Scientist: A lone methionine sits among the leucines and acidic residues of a mostly helical site on our target, a DUF47 family protein from Alphaproteobacteria. The binder is a nanobody, numbered sequentially along its chain rather than by an antibody scheme.

The target sequence is: MIYYGPPLAVETSENAGQLTRRIRNLIGTVALDCDCRQRVNDALQRFMTQEQQRHDRQCLLDARQHRASIAALVDLLGELEDVSWQEGDRSVFAELAHIFDDIARMAALGSAAMQMISHDGAVP

The starting nanobody is: EVQLVESGGGVVQPGGSLRLSCAASGFTGRLGRMYWYRQAAGIERELIASITATGSADYADSVKGRFTISRDNSENTMYLQMNSLRAEDTGLYYCVKSSYYIDPSNNVTLTDHWGQGTLVTVSS

Predicted starting complex, target first:
């Protein structure tokens, strides 16, 4: 499995490749002639390609959303430029730290989504 | 419950002064930019001033040099000192504070909370 994000929504624990392999194995138990078997295999391959494309598009959309969220949080961090180390209410530093933590989490999600798209394109 | 309550509006002659107040309650923490908007009859709302939790202020060109925004975080209150008032300053003045929410999908939503407004009338 080269998918680093959440599982695909095709069955609870299987990706599209695993599901397609199980379908091919079940069809292999049916007595089909060579032409019918080839047509079924071609259809399954087209399904695999379409599902990979759908997944890649969703990963890109998710990453775009995380970028927008990071931008909003970075804007809120603009207050960091006006904070004094002598600030009387120290709780502002804890609030700023939580914003940095949120940015880090969203950046990791975006990176994982990009890695998934990169791996999908590395098919031999 | 989040609340913003404006006060200090009234009738004043041109060249006069008013001080507006905005009391904020129900917010969890100090961070978040606060804003003053105004709305004259038949015109869209205009952002006139903003201030960060640490006191960094920005002003619209139309009020720069005449209005001063300030913020007292110990009382969770924002102020707008309006000097050299002109007839065109007449309008309903709103206090606004931004907050953010991170949904279960790790997306940031910015929400603006608005007060009821306080009326300023500059009559010659």
């Amino acid at each position: 499995m080269i998918y680093y994000g959440p599982p695909l929504a095709v069955e609870t624990s299987e990706n599209a490749g695993q599901l397609t392999r199980r379908i091919r194995n079940l069809i292999g138990t049916v007595a089909l002639d060579c032409d019918c078997r080839q047509r079924v295999n071609d259809a399954l391959q087209r399904f695999m390609t379409q599902e990979q494309q759908r997944h890649d598009r969703q990963c890109l959309l998710d990453a775009r959303q995380h970028r927008a969220s990071i931008a909003a949080l970075v804007d809120l961090l603009g207050e960091l430029e006006d904070v004094s180390w002598q600030e009387g209410d120290r709780s502002v530093f804890a609030e700023l730290a939580h914003i940095f933590d949120d940015i880090a989490r969203m950046a990791a999600l975006g990176s994982a989504a990009m890695q998934m798209i990169s791996h999908d394109g590395a098919v031999p | 419950e989040v609340q913003l309550v404006e006060s200090g509006g009234g009738v004043v002659q041109p060249g006069g002064s008013l001080r507006l107040s905005c009391a904020a309650s129900g917010f969890t923490g100090r961070l978040g930019r606060m804003y003053w908007y105004r709305q004259a009859a038949g015109i869209e709302r205009e952002l006139i001033a903003s201030i960060t939790a640490t006191g960094s202020a920005d002003y619209a060109d139309s009020v720069k040099g005449r209005f001063t925004i300030s913020r007292d975080n110990s009382e969770n209150t924002m102020y707008l000192q309006m000097n050299s008032l002109r007839a065109e300053d007449t309008g309903l003045y709103y206090c606004v504070k931004s907050s953010y929410y991170i949904d279960p999908s790790n997306n940031v939503t910015l929400t603006d909370h608005w007060g009821q407004g306080t009326l300023v009338t500059v009559s010659s």

Colleague: All the structures and binding effects we discuss are computed, and none is measured. The starting nanobody has no reliable predicted placement on the target.

Scientist: The first candidate carries L31F, in the nanobody's CDR1. What does it do?

Colleague: Predicted affinity is essentially unchanged. Whether the side chain is a branched leucine or an aromatic phenylalanine, the binder's placement is too uncertain to assign contacts. The starting sequence remains the working design.

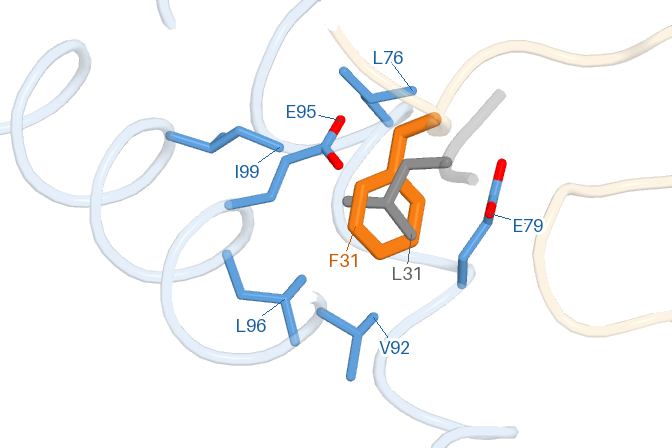
L31F is shown with the old side chain in gray, the new one in orange and target residues in blue, including Glu79, Val92, Glu95 and Leu96. Only one of the repeated predictions is pictured each time, with dashes for its possible hydrogen bonds; the discussion ignores those that don't recur across predictions.

Scientist: What about V108Y, in CDR3?

Colleague: That mutation is expected to hurt, so Val108 stays. Neither version settles into a dependable pose. Tyrosine may be too bulky here, but there are no trustworthy contacts to confirm that.

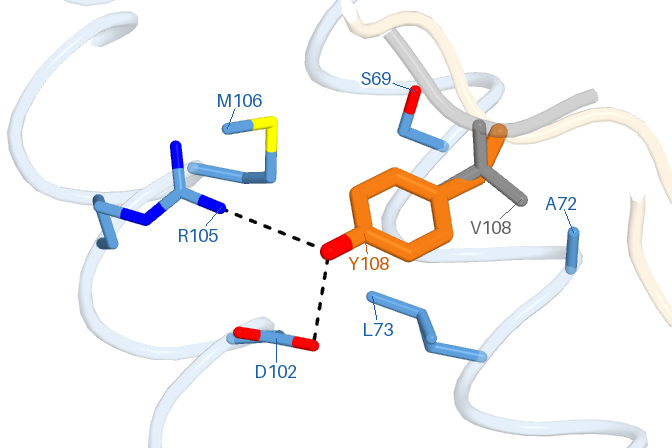
V108Y is shown with target residues including Ser69, Ala72, Leu73 and Met106.

Scientist: And S56K, in CDR2?

Colleague: It makes no appreciable predicted difference. Replacing a small hydroxyl side chain with a long, positive one leaves the binding geometry unresolved, and the working design keeps Ser56.

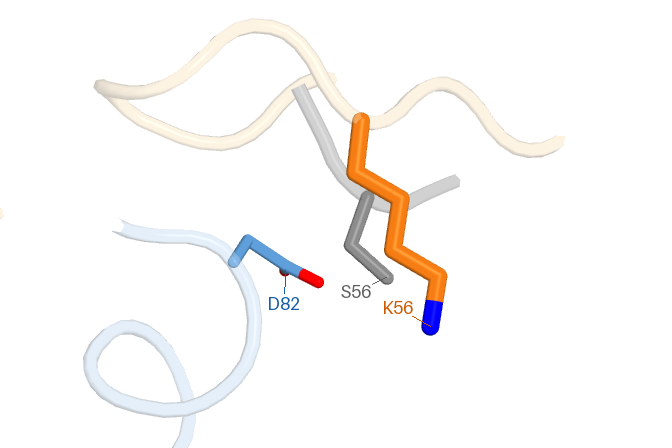
S56K is shown with the target's Asp82.

Scientist: How does Y100W fare, in CDR3?

Colleague: It is expected to be neutral. This candidate does have an interpretable pose, with the tryptophan against the target's Leu76 and Ile99. Those hydrophobic neighbors suit an indole ring, yet they bring no overall advantage, so Tyr100 stays.

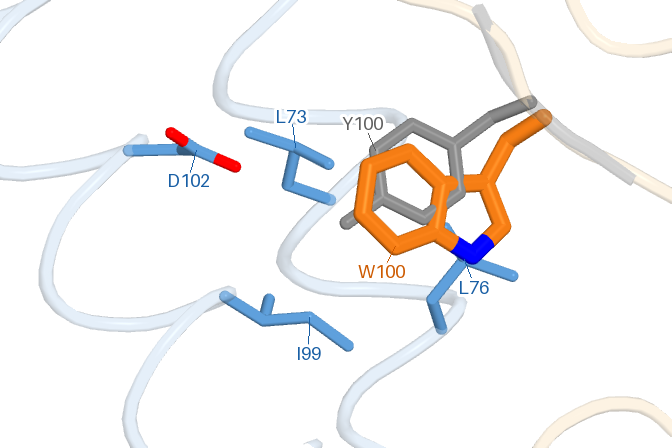
Y100W is shown with the target's Leu73, Leu76, Ile99 and Asp102.

Scientist: What happens with Y100I at the same position?

Colleague: That is a predicted loss, and it is dropped. There is no reliable pose before or after. Since tyrosine and tryptophan fare alike and isoleucine falls behind, I infer that this position prefers an aromatic ring to a branched aliphatic group.

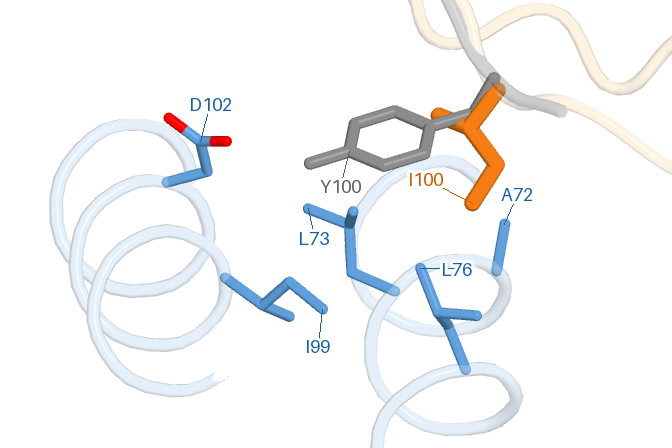
Y100I is shown with target residues including Ala72, Leu76 and Ile99.

Scientist: Further along CDR3, what does N107F do?

Colleague: It is expected to enhance affinity, and this candidate becomes the working design. With asparagine the placement is uncertain, whereas Phe107 rests against the target's Asp62, Gln65 and His66. Those helical residues are polar, but their side-chain carbons and the histidine ring offer surface for an aromatic group, which may help anchor the loop.

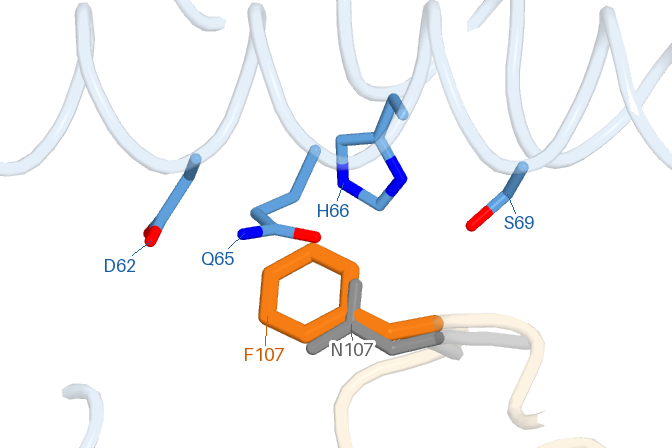
N107F is shown with the target's Asp62, Gln65, His66 and Ser69.

Scientist: With Phe107 in place, what about T28N in CDR1?

Colleague: No real change is predicted. The threonine has no consistent contact with the target, and the asparagine only grazes the target's Glu95. The position seems too peripheral for this polar exchange to matter, and Thr28 remains.

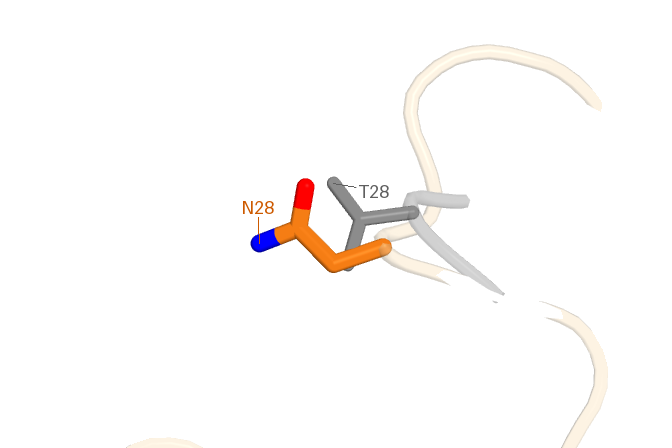
T28N is shown with no target residue near enough to be drawn.

Scientist: What comes of N106W, in CDR3?

Colleague: A predicted gain, and Trp106 joins Phe107 in the working design. The asparagine hydrogen-bonds to the target's Arg105 and contacts its Leu109. Tryptophan gives up that bond but spreads across the target's Asp102, Arg105, Met106 and Leu109, while the backbone hydrogen bond to its His66 persists. Covering the methionine, the leucine and the carbon stems of the charged residues probably outweighs the lost polar interaction.

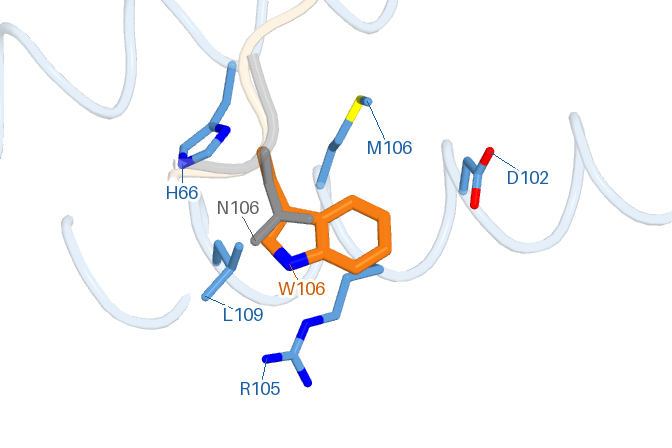
N106W is shown with the target's His66, Asp102, Arg105, Met106 and Leu109.

Scientist: How about G29Y, in CDR1?

Colleague: Expected affinity stays about level. Glycine just brushes the target's Glu95, and tyrosine lies more fully against it. Meanwhile the binder's Arg30 loses its packing against the target's Asp89, so the changes may offset each other. Gly29 is retained.

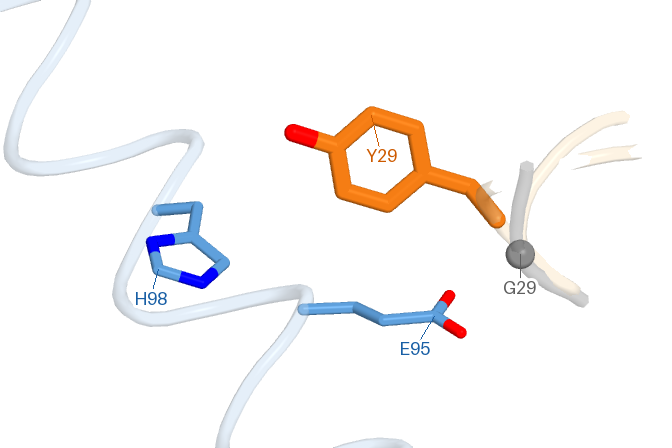
G29Y is shown with the target's Glu95 and His98.

Scientist: And T52R, in CDR2?

Colleague: It is expected neither to help nor to hurt. Threonine sits against the target's Glu79. Arginine keeps that contact, meets the target's Gly78, hydrogen-bonds to that glycine's backbone and forms a salt bridge with the target's Asp82. The binder's Thr54 also gains hydrogen bonding to Glu79, while its Gly32 loses a backbone bond to the same glutamate. The cost of immobilizing and desolvating arginine may cancel the new interactions. Thr52 stays.

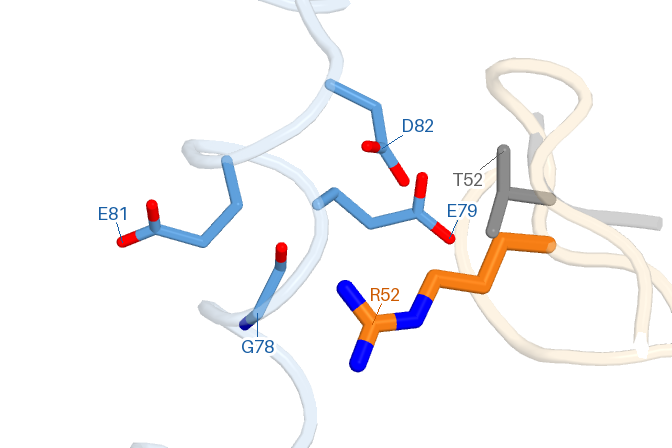
T52R is shown with the target's Gly78, Glu79, Glu81 and Asp82.

Scientist: Back in CDR3, what does F107P do?

Colleague: It is expected to reduce affinity sharply, so it is not carried forward. The ring that meets the target's Asp62, Gln65 and His66 is gone, and the nanobody no longer has a dependable placement. Proline offers less surface and restricts the backbone, either of which could unsettle the loop.

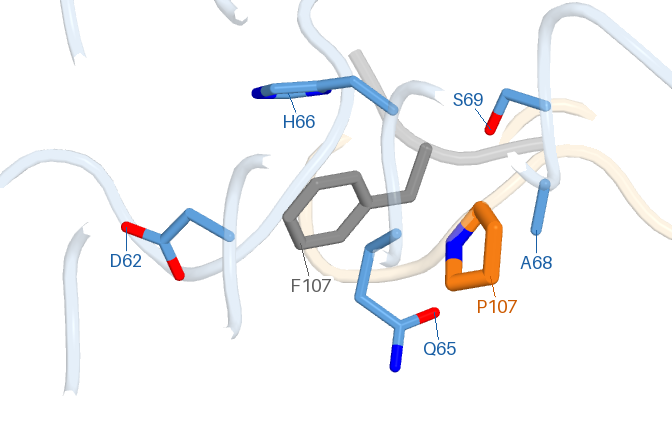
F107P is shown with target residues including Asp62, Gln65 and His66.

Scientist: And F107L?

Colleague: This is a predicted loss too, though smaller than with proline. Leucine still contacts the target's Gln65 and His66 but no longer reaches its Asp62. Phenylalanine outperforms asparagine, proline and leucine, which suggests that the reach and flat face of its ring matter beyond simple hydrophobicity. The working design keeps Phe107.

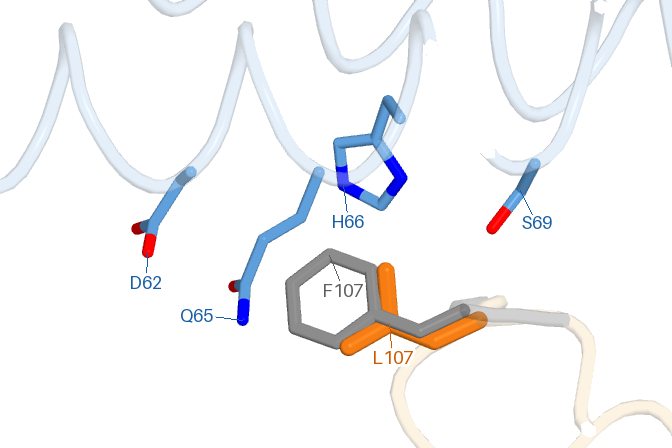
F107L is shown with the target's Asp62, Gln65, His66 and Ser69.

Scientist: What is the effect of R30S, in CDR1?

Colleague: Little or none is predicted. Arginine lies against the target's Asp89 and forms a salt bridge with it. Serine loses those interactions, keeps the backbone hydrogen bond to the target's Glu95 and adds a side-chain bond to it. One polar interaction plausibly substitutes for another. Arg30 remains, although its salt bridge looks dispensable.

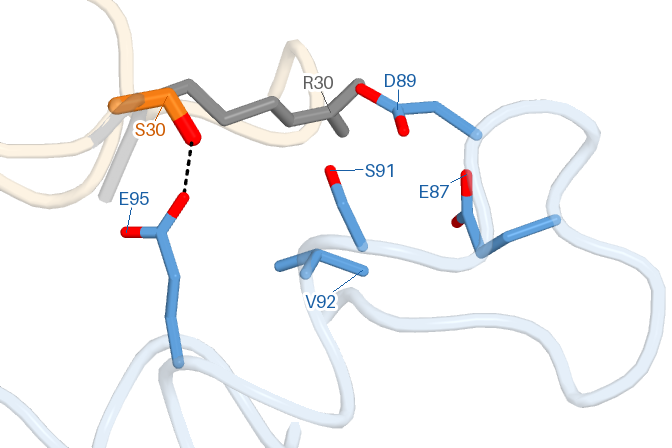
R30S is shown with target residues including Asp89, Ser91 and Glu95.

Scientist: How does V108I compare, in CDR3?

Colleague: It comes out about even in predicted affinity, so Val108 stays. Both residues make a backbone hydrogen bond to the target's Ser69 and nestle against that serine and its Leu73. Isoleucine trades contact with the target's Met106 for its Ala72. Together with the tyrosine result on the starting sequence, this suggests room for a modest branched side chain but perhaps not a large ring.

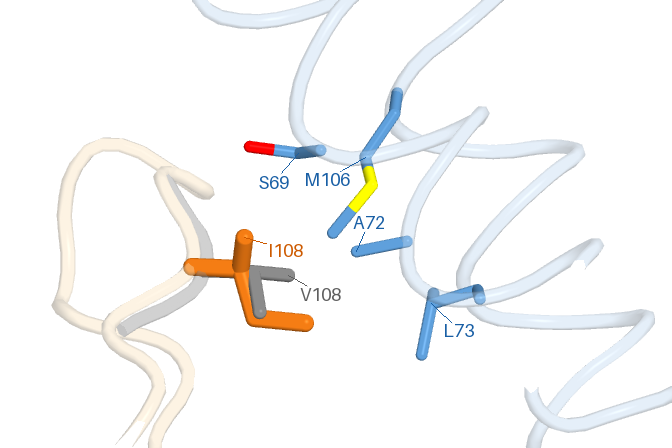
V108I is shown with the target's Ser69, Ala72, Leu73 and Met106.

Scientist: What about S98R, at the base of CDR3?

Colleague: It is expected to help, and Arg98 enters the working design. Neither serine nor arginine keeps a contact with the target, so direct contacts do not explain the result. Elsewhere, the binder's Arg33 gains a backbone hydrogen bond to the target's Glu79, and the binder's Tyr100 exchanges the target's Leu73 for Ala72. The binder's Arg30 also loses its packing against the target's Asp89. An indirect effect on loop shape is possible, but that is an inference.

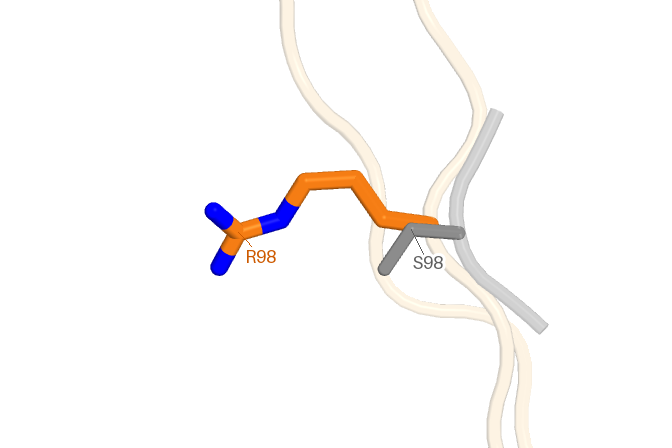
S98R is shown with no target residue within drawing distance.

Scientist: And W106G, in the same loop?

Colleague: That brings a large predicted loss, and Trp106 stays. Glycine only skims the target's His66 and Met106, losing both the broad tryptophan contact and the backbone hydrogen bond. The nanobody also moves. Its Thr54 meets the target's Val83, and its Tyr100 leaves the target's Ala72 for Leu73 and hydrogen-bonds to the target's Asp102. These contacts evidently do not compensate. With asparagine also trailing tryptophan, broad side-chain coverage seems important here, and glycine's flexibility may add to the penalty.

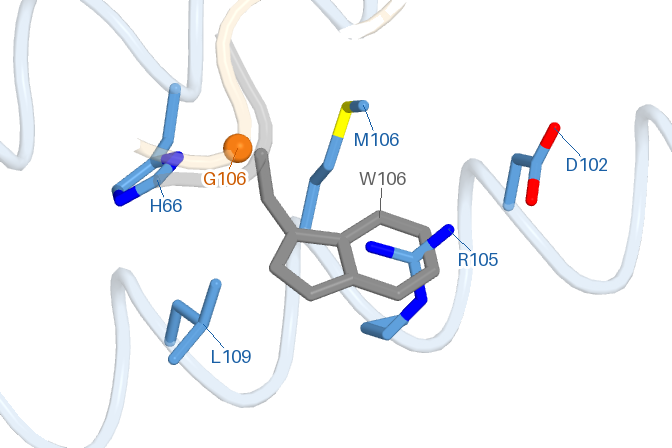
W106G is shown with the target's His66, Asp102, Arg105, Met106 and Leu109.

Scientist: Which candidate is best overall?

Colleague: The one combining N107F, N106W and S98R. It is a large predicted gain over the start, although confidence in its modelled interface is only moderate.

Its sequence is: EVQLVESGGGVVQPGGSLRLSCAASGFTGRLGRMYWYRQAAGIERELIASITATGSADYADSVKGRFTISRDNSENTMYLQMNSLRAEDTGLYYCVKRSYYIDPSWFVTLTDHWGQGTLVTVSS

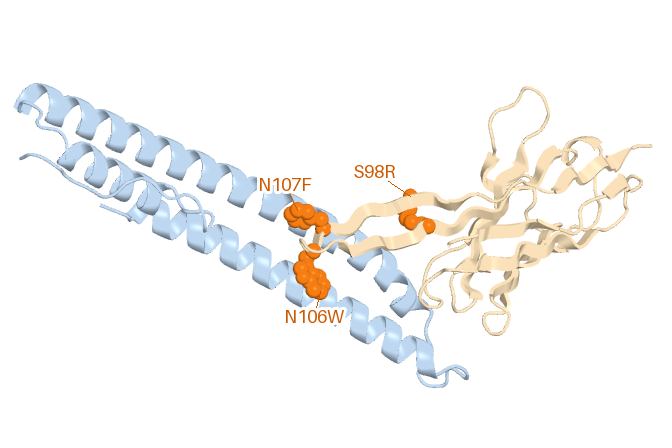
The whole final complex is shown with the target in pale blue, the binder in pale orange and the side chains changed by S98R, N106W and N107F as orange spheres.

Scientist: So what does this target want from a binder?

Colleague: The predictions favor a CDR3 that lays aromatic and aliphatic side chains across the helices. That means tryptophan at binder position 106, over the target's Met106 and its neighbors, and phenylalanine at 107, beside the target's Asp62, Gln65 and His66. Binder position 108 suits valine or isoleucine near the target's Ser69 and Leu73, and position 100 appears to prefer an aromatic ring near the target's Leu76. Arginine is favored at binder position 98, apparently for indirect reasons.

CDR1 and CDR2 meet a more acidic region, with backbone hydrogen bonds to the target's Glu79 and Glu95, while the binder's Leu31 tucks against the target's Val92 and Leu96. Adding or removing a salt bridge in this region makes little predicted difference. The predictions argue against glycine at binder position 106 and proline at 107 most strongly, and also against leucine at 107. Tyrosine at 108 and isoleucine at 100 are disfavored too, though that evidence comes from candidates whose placement is uncertain.